# Side-chain choices in a minibinder against Lipoprotein

The target is Lipoprotein: MKREIITIGENGKVHIPTTPVWMSACEIATLFGVFSGKVSSHIKSILKEGLLREDEVMQTLSFKGGAVDLYNLEMITMLSFRFPSPQAKLFRKWIISKLIEKKILFSPLIVHHSKHGWWN

The starting binder is: MTEEERKERKVLALLEIVIPASIAFGKALETEEGKGAKVSTKVLKMLIYIIRFLRERGLFSRND

The structures and binding effects described here, however plausible, are predictions rather than measurements.

## Variant 1

Problem: Binder L12 rests against target F106, while binder E16 and E30 form salt bridges with target K103 and K89. Does changing L to V at position 12, E to Q at 16 and E to Y at 30 cost predicted affinity?

Solution: Yes, a great deal. No reliable bound structure emerges. Removing two charges while shortening a hydrophobic side chain may be too much at once.

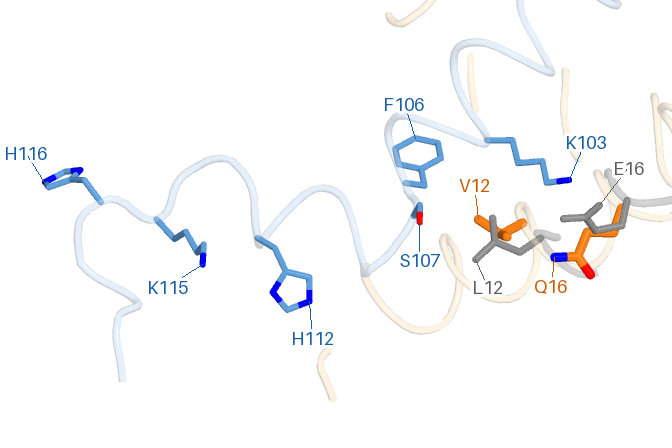
Binder L to V at 12 and E to Q at 16 near target K103 and F106, with old side chains gray, new ones orange and target residues blue. These views use one predicted model apiece and draw its polar contacts as dashes; a bond that most other predictions lack is treated as absent in the text.

## Variant 2

Problem: Binder L54 touches target K102 and F106, and binder R62 lies near the like-charged target K13. With L to H at position 54 and R to T at 62, is predicted binding better, worse or the same?

Solution: Far worse, and the binder's placement becomes uncertain. Losing leucine's packing may outweigh any relief from charge repulsion.

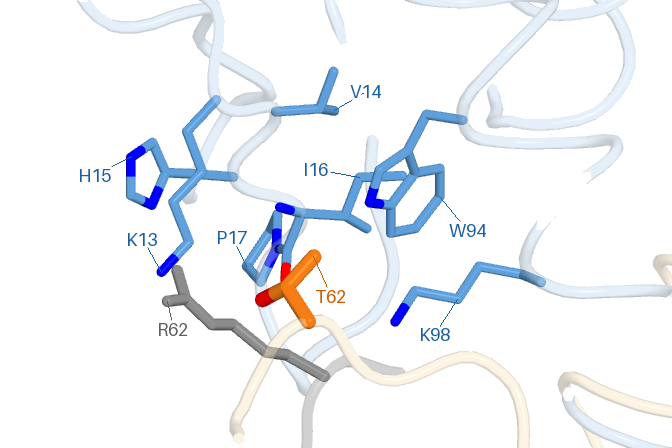
Binder R to T at 62, near target K13, I16 and K98.

## Variant 3

Problem: Binder L15 meets target L99 and K103, and binder F53 meets target F106. Will L to V at position 15 and F to L at 53 strengthen modelled binding?

Solution: No, it weakens greatly, with no dependable pose. Both replacements are hydrophobic but smaller, so reach may matter.

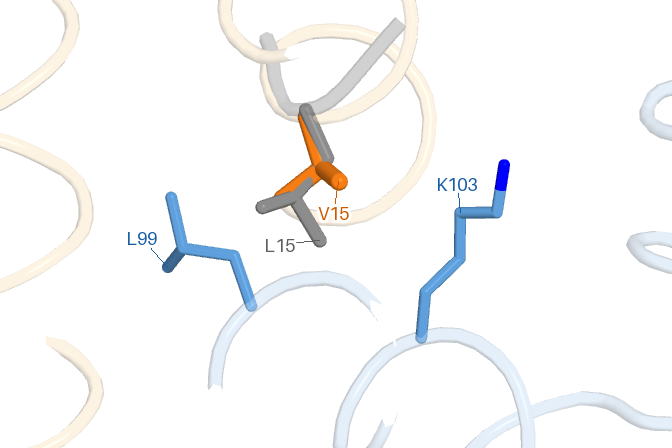
Binder L to V at 15, beside target L99 and K103.

## Variant 4

Problem: In helix 1, binder I19 nestles against target L99, I100 and K103, and binder F25 against target F81 and R92. Does a variant with I to W at position 19 and F to Y at 25 lose predicted affinity?

Solution: Yes, severely. No trustworthy pose is available to explain it, though the larger side chains may crowd the interface.

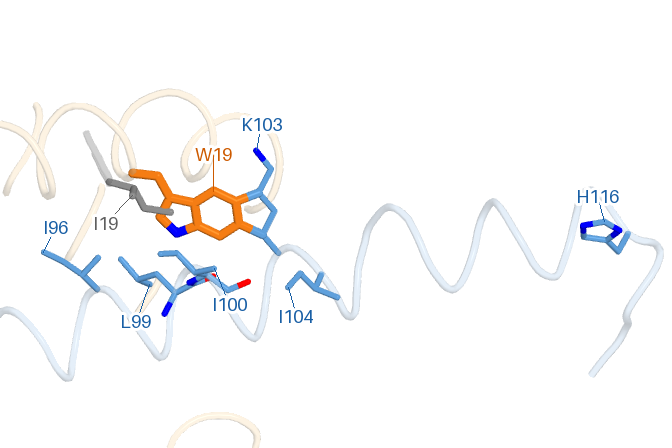
Binder I to W at 19, near target L99, I100 and K103.

## Variant 5

Problem: Binder I23 touches target I96. Binder L59 touches target F106, and its backbone hydrogen-bonds to target K102. Do I to M at position 23 and L to F at 59 make predicted binding better, worse or the same?

Solution: About the same, so the starting binder remains the working design. Methionine still reaches target I96, while phenylalanine trades leucine's contacts for packing against target K102. These hydrophobic swaps appear tolerated.

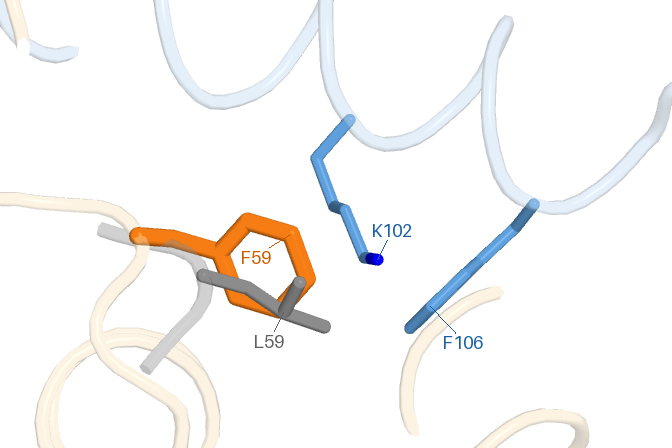
Binder L to F at 59, beside target K102 and F106.

## Variant 6

Problem: Binder G26, in helix 1, has no lasting contact with the target. Will G to E at position 26 let the modelled binder engage more strongly?

Solution: Yes, more strongly, and the mutation joins the working design. Glutamate lies against target R92 and forms a salt bridge with it. The gain probably comes from that pairing, perhaps helped by glutamate suiting a helix better than glycine does.

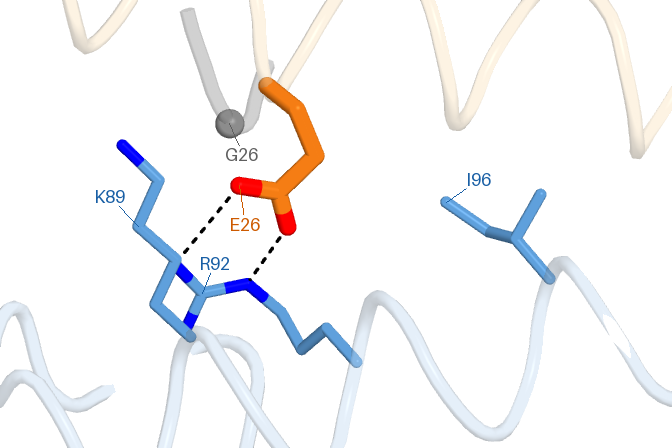
Binder G to E at 26, near target K89, R92 and I96.

## Variant 7

Problem: Binder I48, in helix 2, contacts target L52 and M78. Does I to N at position 48 cost predicted affinity?

Solution: No, it is roughly preserved, and the working design keeps isoleucine. Asparagine holds both contacts and hydrogen-bonds to the backbone of target L51, which may offset the cost of burying a polar group.

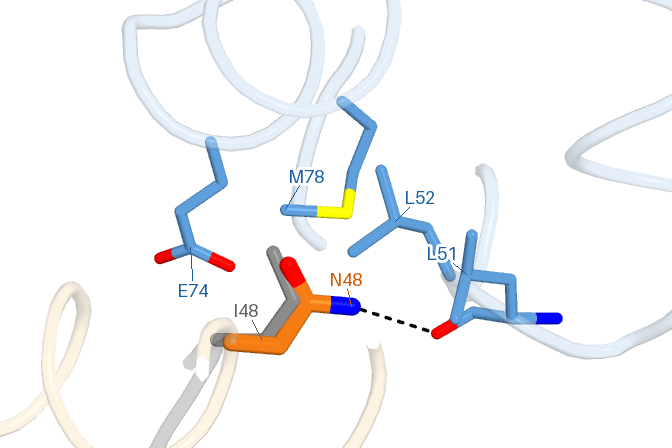
Binder I to N at 48, near target L51, L52 and M78.

## Variant 8

Problem: Binder F25 lies against target F81 and R92. With F to E at position 25, is predicted binding better, worse or the same?

Solution: Far worse. Unlike its neighbor at 26, this glutamate finds no stable partner. The lost aromatic packing is the likely cause: a nearby arginine does not guarantee a salt bridge.

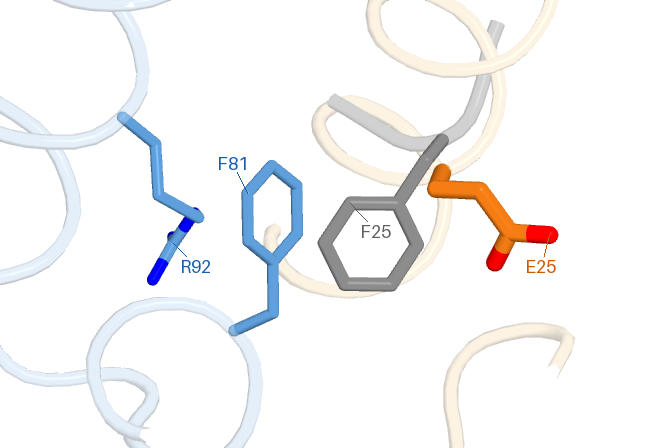
Binder F to E at 25, with target F81 and R92.

## Variant 9

Problem: In the binder's tail, S61 grazes target I16, P17 and T18, while binder N63 and D64 lack steady partners. Will S to N at position 61, N to D at 63 and D to N at 64 tighten predicted binding?

Solution: No, it stays about level, and none is kept. Binder N61 hydrogen-bonds to the backbone of target T18. Binder D63 pairs with target K98 but approaches target E101, so attraction and repulsion may cancel.

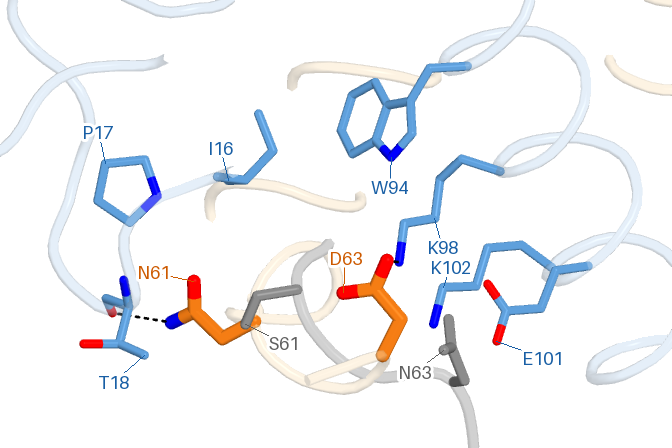
Binder S to N at 61 and N to D at 63, near target T18, K98 and E101.

## Variant 10

Problem: Binder E26 pairs with target R92, binder L44 touches target L51, M78 and F81, and binder F60 touches target I16, L73, W94 and I95. Do E to D at position 26, L to Q at 44 and F to R at 60 lower predicted affinity?

Solution: Yes, it falls. Aspartate keeps the salt bridge. Glutamine hydrogen-bonds to target R82 but leaves target M78 and F81, and arginine finds no lasting contact. Reduced hydrophobic packing seems responsible.

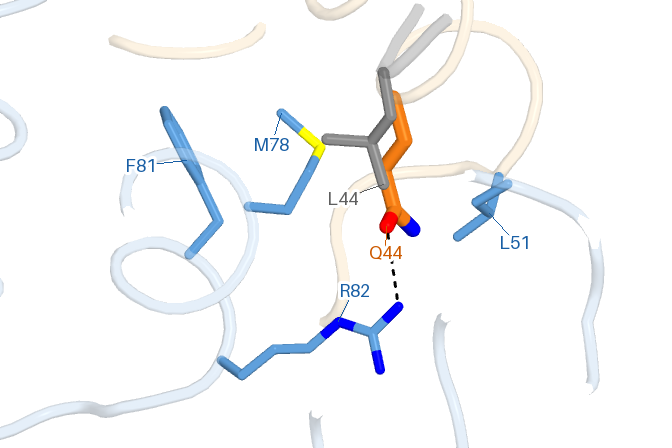
Binder L to Q at 44, near target L51, M78, F81 and R82.

## Variant 11

Problem: Binder I19 meets target L99, I100 and K103, binder K45 meets target L51, and binder L59 meets target K102 and F106. With I to K at position 19, K to Y at 45 and L to G at 59, is computed binding better, worse or the same?

Solution: Worse. Tyrosine still touches target L51, but lysine retains only target I100, and glycine makes little contact. Giving up two branched hydrophobic side chains probably loosens the fit.

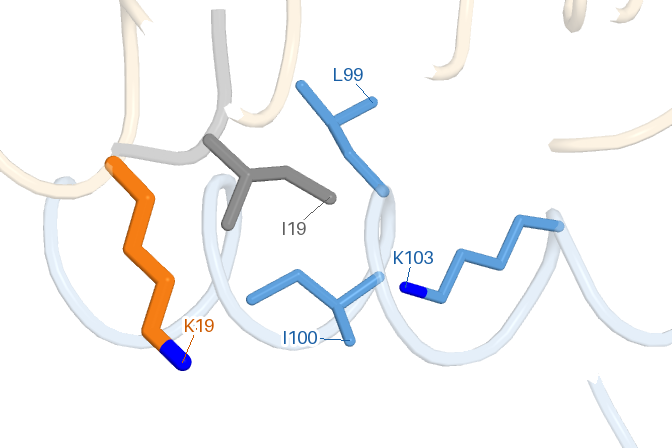
Binder I to K at 19, near target L99, I100 and K103.

## Variant 12

Problem: Binder L12 now touches target K103, binder L47 touches target M78, F81 and L99, and binder F60 covers the patch around target W94. Will L to Q at position 12, L to E at 47 and F to T at 60 let the modelled binder engage more strongly?

Solution: No, less strongly, and it sits differently. Glutamate pairs with target R82, but glutamine disengages and threonine reaches only target L73 and E74. The new salt bridge apparently cannot repay the lost nonpolar contact.

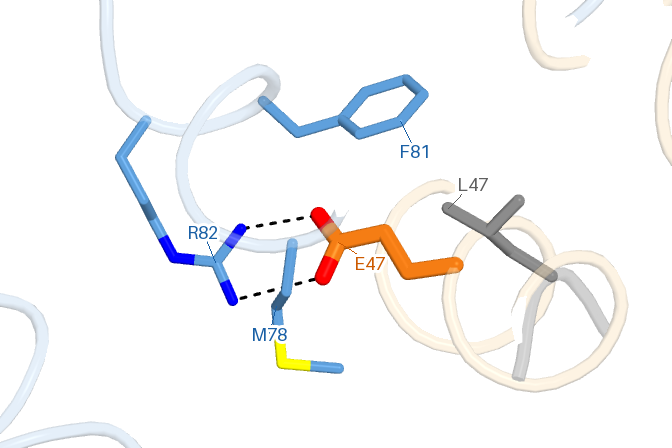
Binder L to E at 47 near target M78, F81 and R82, with the old binder overlaid on the new pose.

## Variant 13

Problem: Binder E16 pairs with target K103, binder F60 covers the target's W94 patch, and binder S61 skims target I16 through T18. Do E to D at position 16, F to W at 60 and S to W at 61 cost predicted affinity?

Solution: No, it is about preserved, and the working design stands. Aspartate keeps the salt bridge, binder W60 meets target W94, I95 and K98, and binder W61 meets target I16 and L73. Conserving charge and hydrophobic coverage seems sufficient.

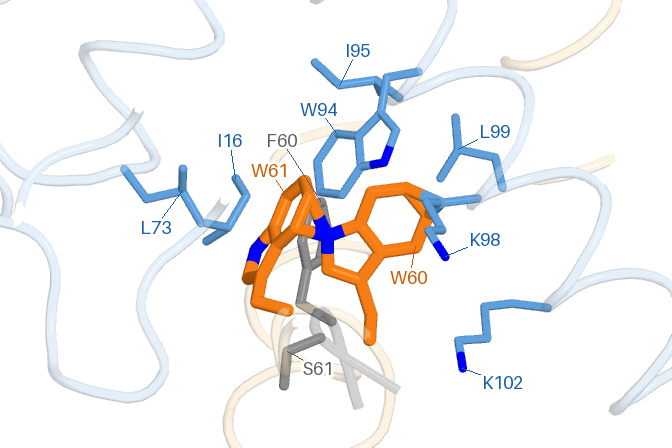
Binder F to W at 60 and S to W at 61, near target I16, L73, W94 and K98.

## Variant 14

Problem: Binder R52, in helix 2, forms salt bridges with target E56 and E74. Does R to E at position 52 leave predicted binding better, worse or the same?

Solution: Far worse. Both bridges vanish, and glutamate touches target L73 instead. The target's acidic pair probably repels the reversed charge.

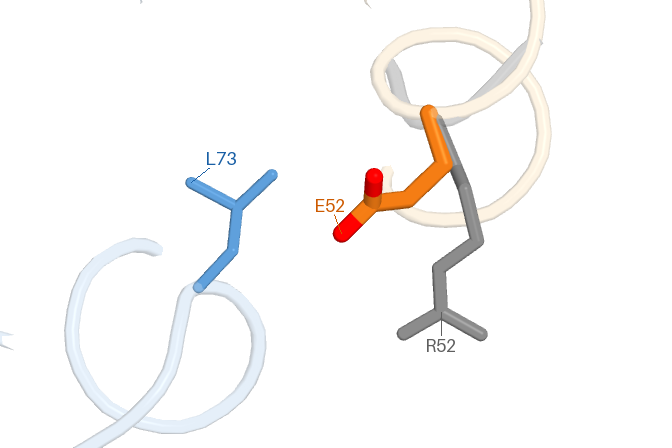
Binder R to E at 52 beside target L73, with the old binder overlaid on the new pose.

## Variant 15

Problem: Binder R55 also pairs with target E74, and binder S61 brushes the loop around target T18. Will R to Q at position 55 and S to N at 61 strengthen predicted binding?

Solution: No, it is about as strong, and neither is kept. Glutamine touches target L73 and asparagine touches target T18. This salt bridge seems more dispensable than those of binder R52.

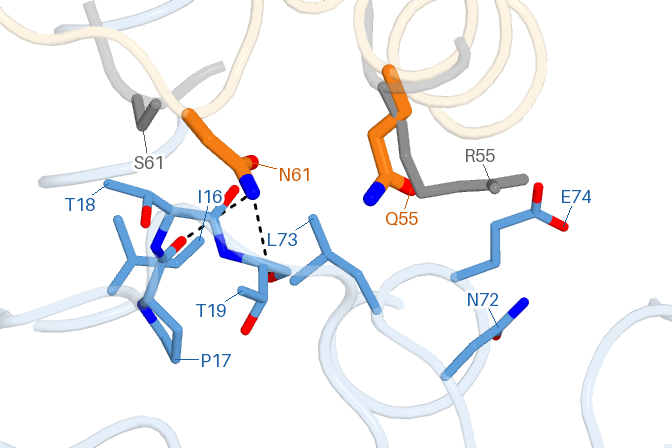
Binder R to Q at 55 and S to N at 61, near target T18, L73 and E74.

## Variant 16

Problem: Binder F60 contacts target I16, L73, W94 and I95, while binder D64 has no regular partner. Does a variant with F to M at position 60 and D to N at 64 lose predicted affinity?

Solution: No, it gains greatly, and both mutations enter the working design. Methionine settles against target L73, W94 and K98, asparagine stays unengaged, and binder E26 adds a salt bridge to target K89. A flexible side chain may fit this patch better, and a less acidic tail may help, but neither mutation is tested alone.

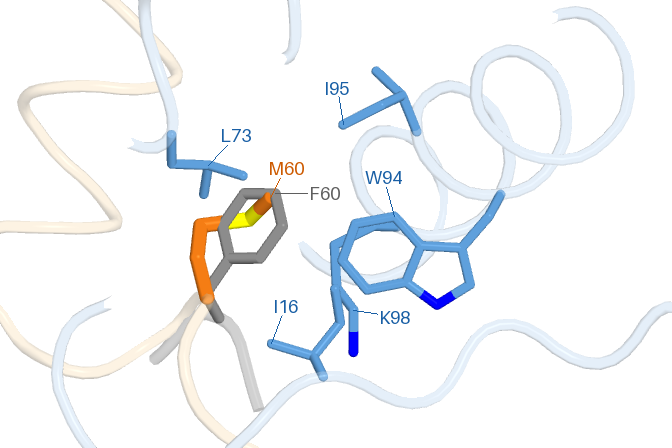
Binder F to M at 60, near target L73, W94 and K98.

## Variant 17

Problem: Binder I19 sits against target L99, I100 and K103, and binder R55 pairs with target E74. With I to W at position 19 and R to H at 55, is predicted binding better, worse or the same?

Solution: Far worse. Tryptophan keeps only target I100, and histidine exchanges the salt bridge for contact with target L73. Variants 4 and 15 point toward tryptophan's bulk as the trouble, without isolating it.

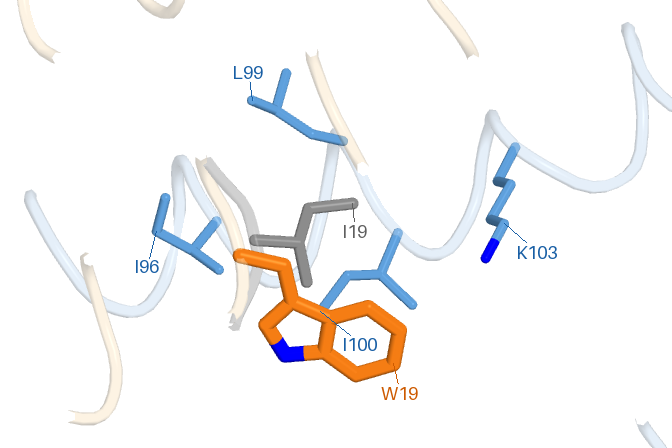
Binder I to W at 19, near target I96, L99, I100 and K103.

## Variant 18

Problem: Binder I48 contacts target L51, L52 and M78, and binder F53 contacts target F106. Will I to F at position 48 and F to Y at 53 let the modelled binder engage more strongly?

Solution: No, far less strongly. Phenylalanine reaches target E74 and T77, but binder positions 44, 45 and 48 lose target L51, and tyrosine leaves target F106. The added bulk may unsettle the packing of helix 2.

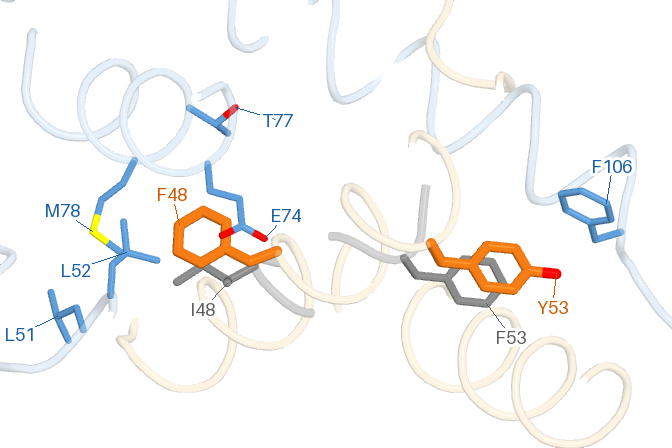
Binder I to F at 48 and F to Y at 53, near target L51, M78 and F106.

## Variant 19

Problem: Binder S22 touches target I96, binder T41 grazes target L51, and binder R62 grazes target P17 and K98. Do S to L at position 22, T to P at 41 and R to S at 62 cost predicted affinity?

Solution: No, it rises, and all three are kept. Leucine adds contact with target F81, proline stays peripheral, and serine hydrogen-bonds to the backbone of target V14 and I16. Fuller packing and an anchored tail may both contribute.

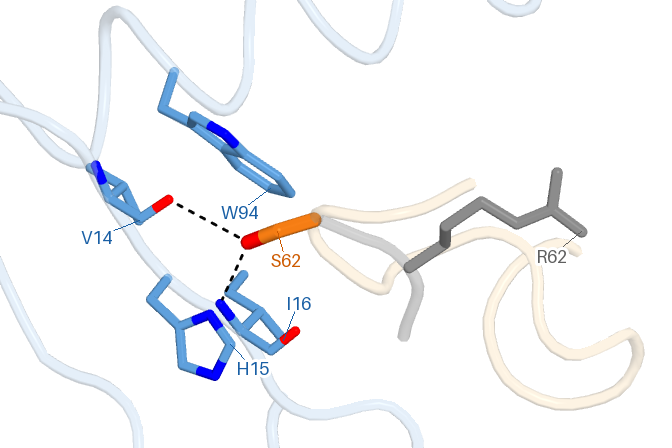
Binder R to S at 62 near target V14, H15 and I16, with the old binder overlaid on the new pose.

## What this target wants from a binder

Variant 19 is the best design overall, with predicted binding far better than the start: MTEEERKERKVLALLEIVIPALIAFEKALETEEGKGAKVSPKVLKMLIYIIRFLRERGLMSSNN

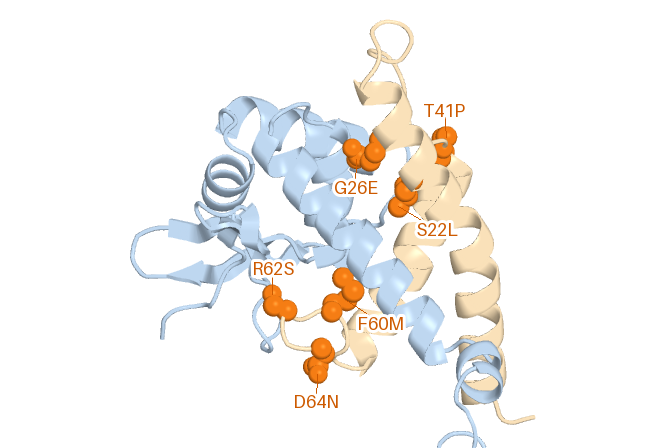
The final complex, with the target pale blue, the binder pale orange and side chains that differ from the start as orange spheres.

The predictions favor a hydrophobic face spanning both binder helices. Aliphatic side chains at 15, 19, 22 and 23 follow the target helix from I96 to K103. Binder F25, L44 and L47 cover the region of target M78 and F81, and binder F53 and L54 meet target F106. Much of this evidence comes from combined mutations, so individual shares are uncertain.

Around that face, they favor complementary charges: glutamate at binder 26 for target R92, and arginine at binder 52 for target E56 and E74. In the binder's tail, the favored combination has methionine at 60 against target W94, a small hydrogen-bonding serine at 62 and neutral asparagine at 64.

The predictions argue against glutamate at binder 25 or 52. Less directly, they disfavor tryptophan or lysine at 19, polar replacements at 44, 47 and 60, and enlarging 48 and 53 together.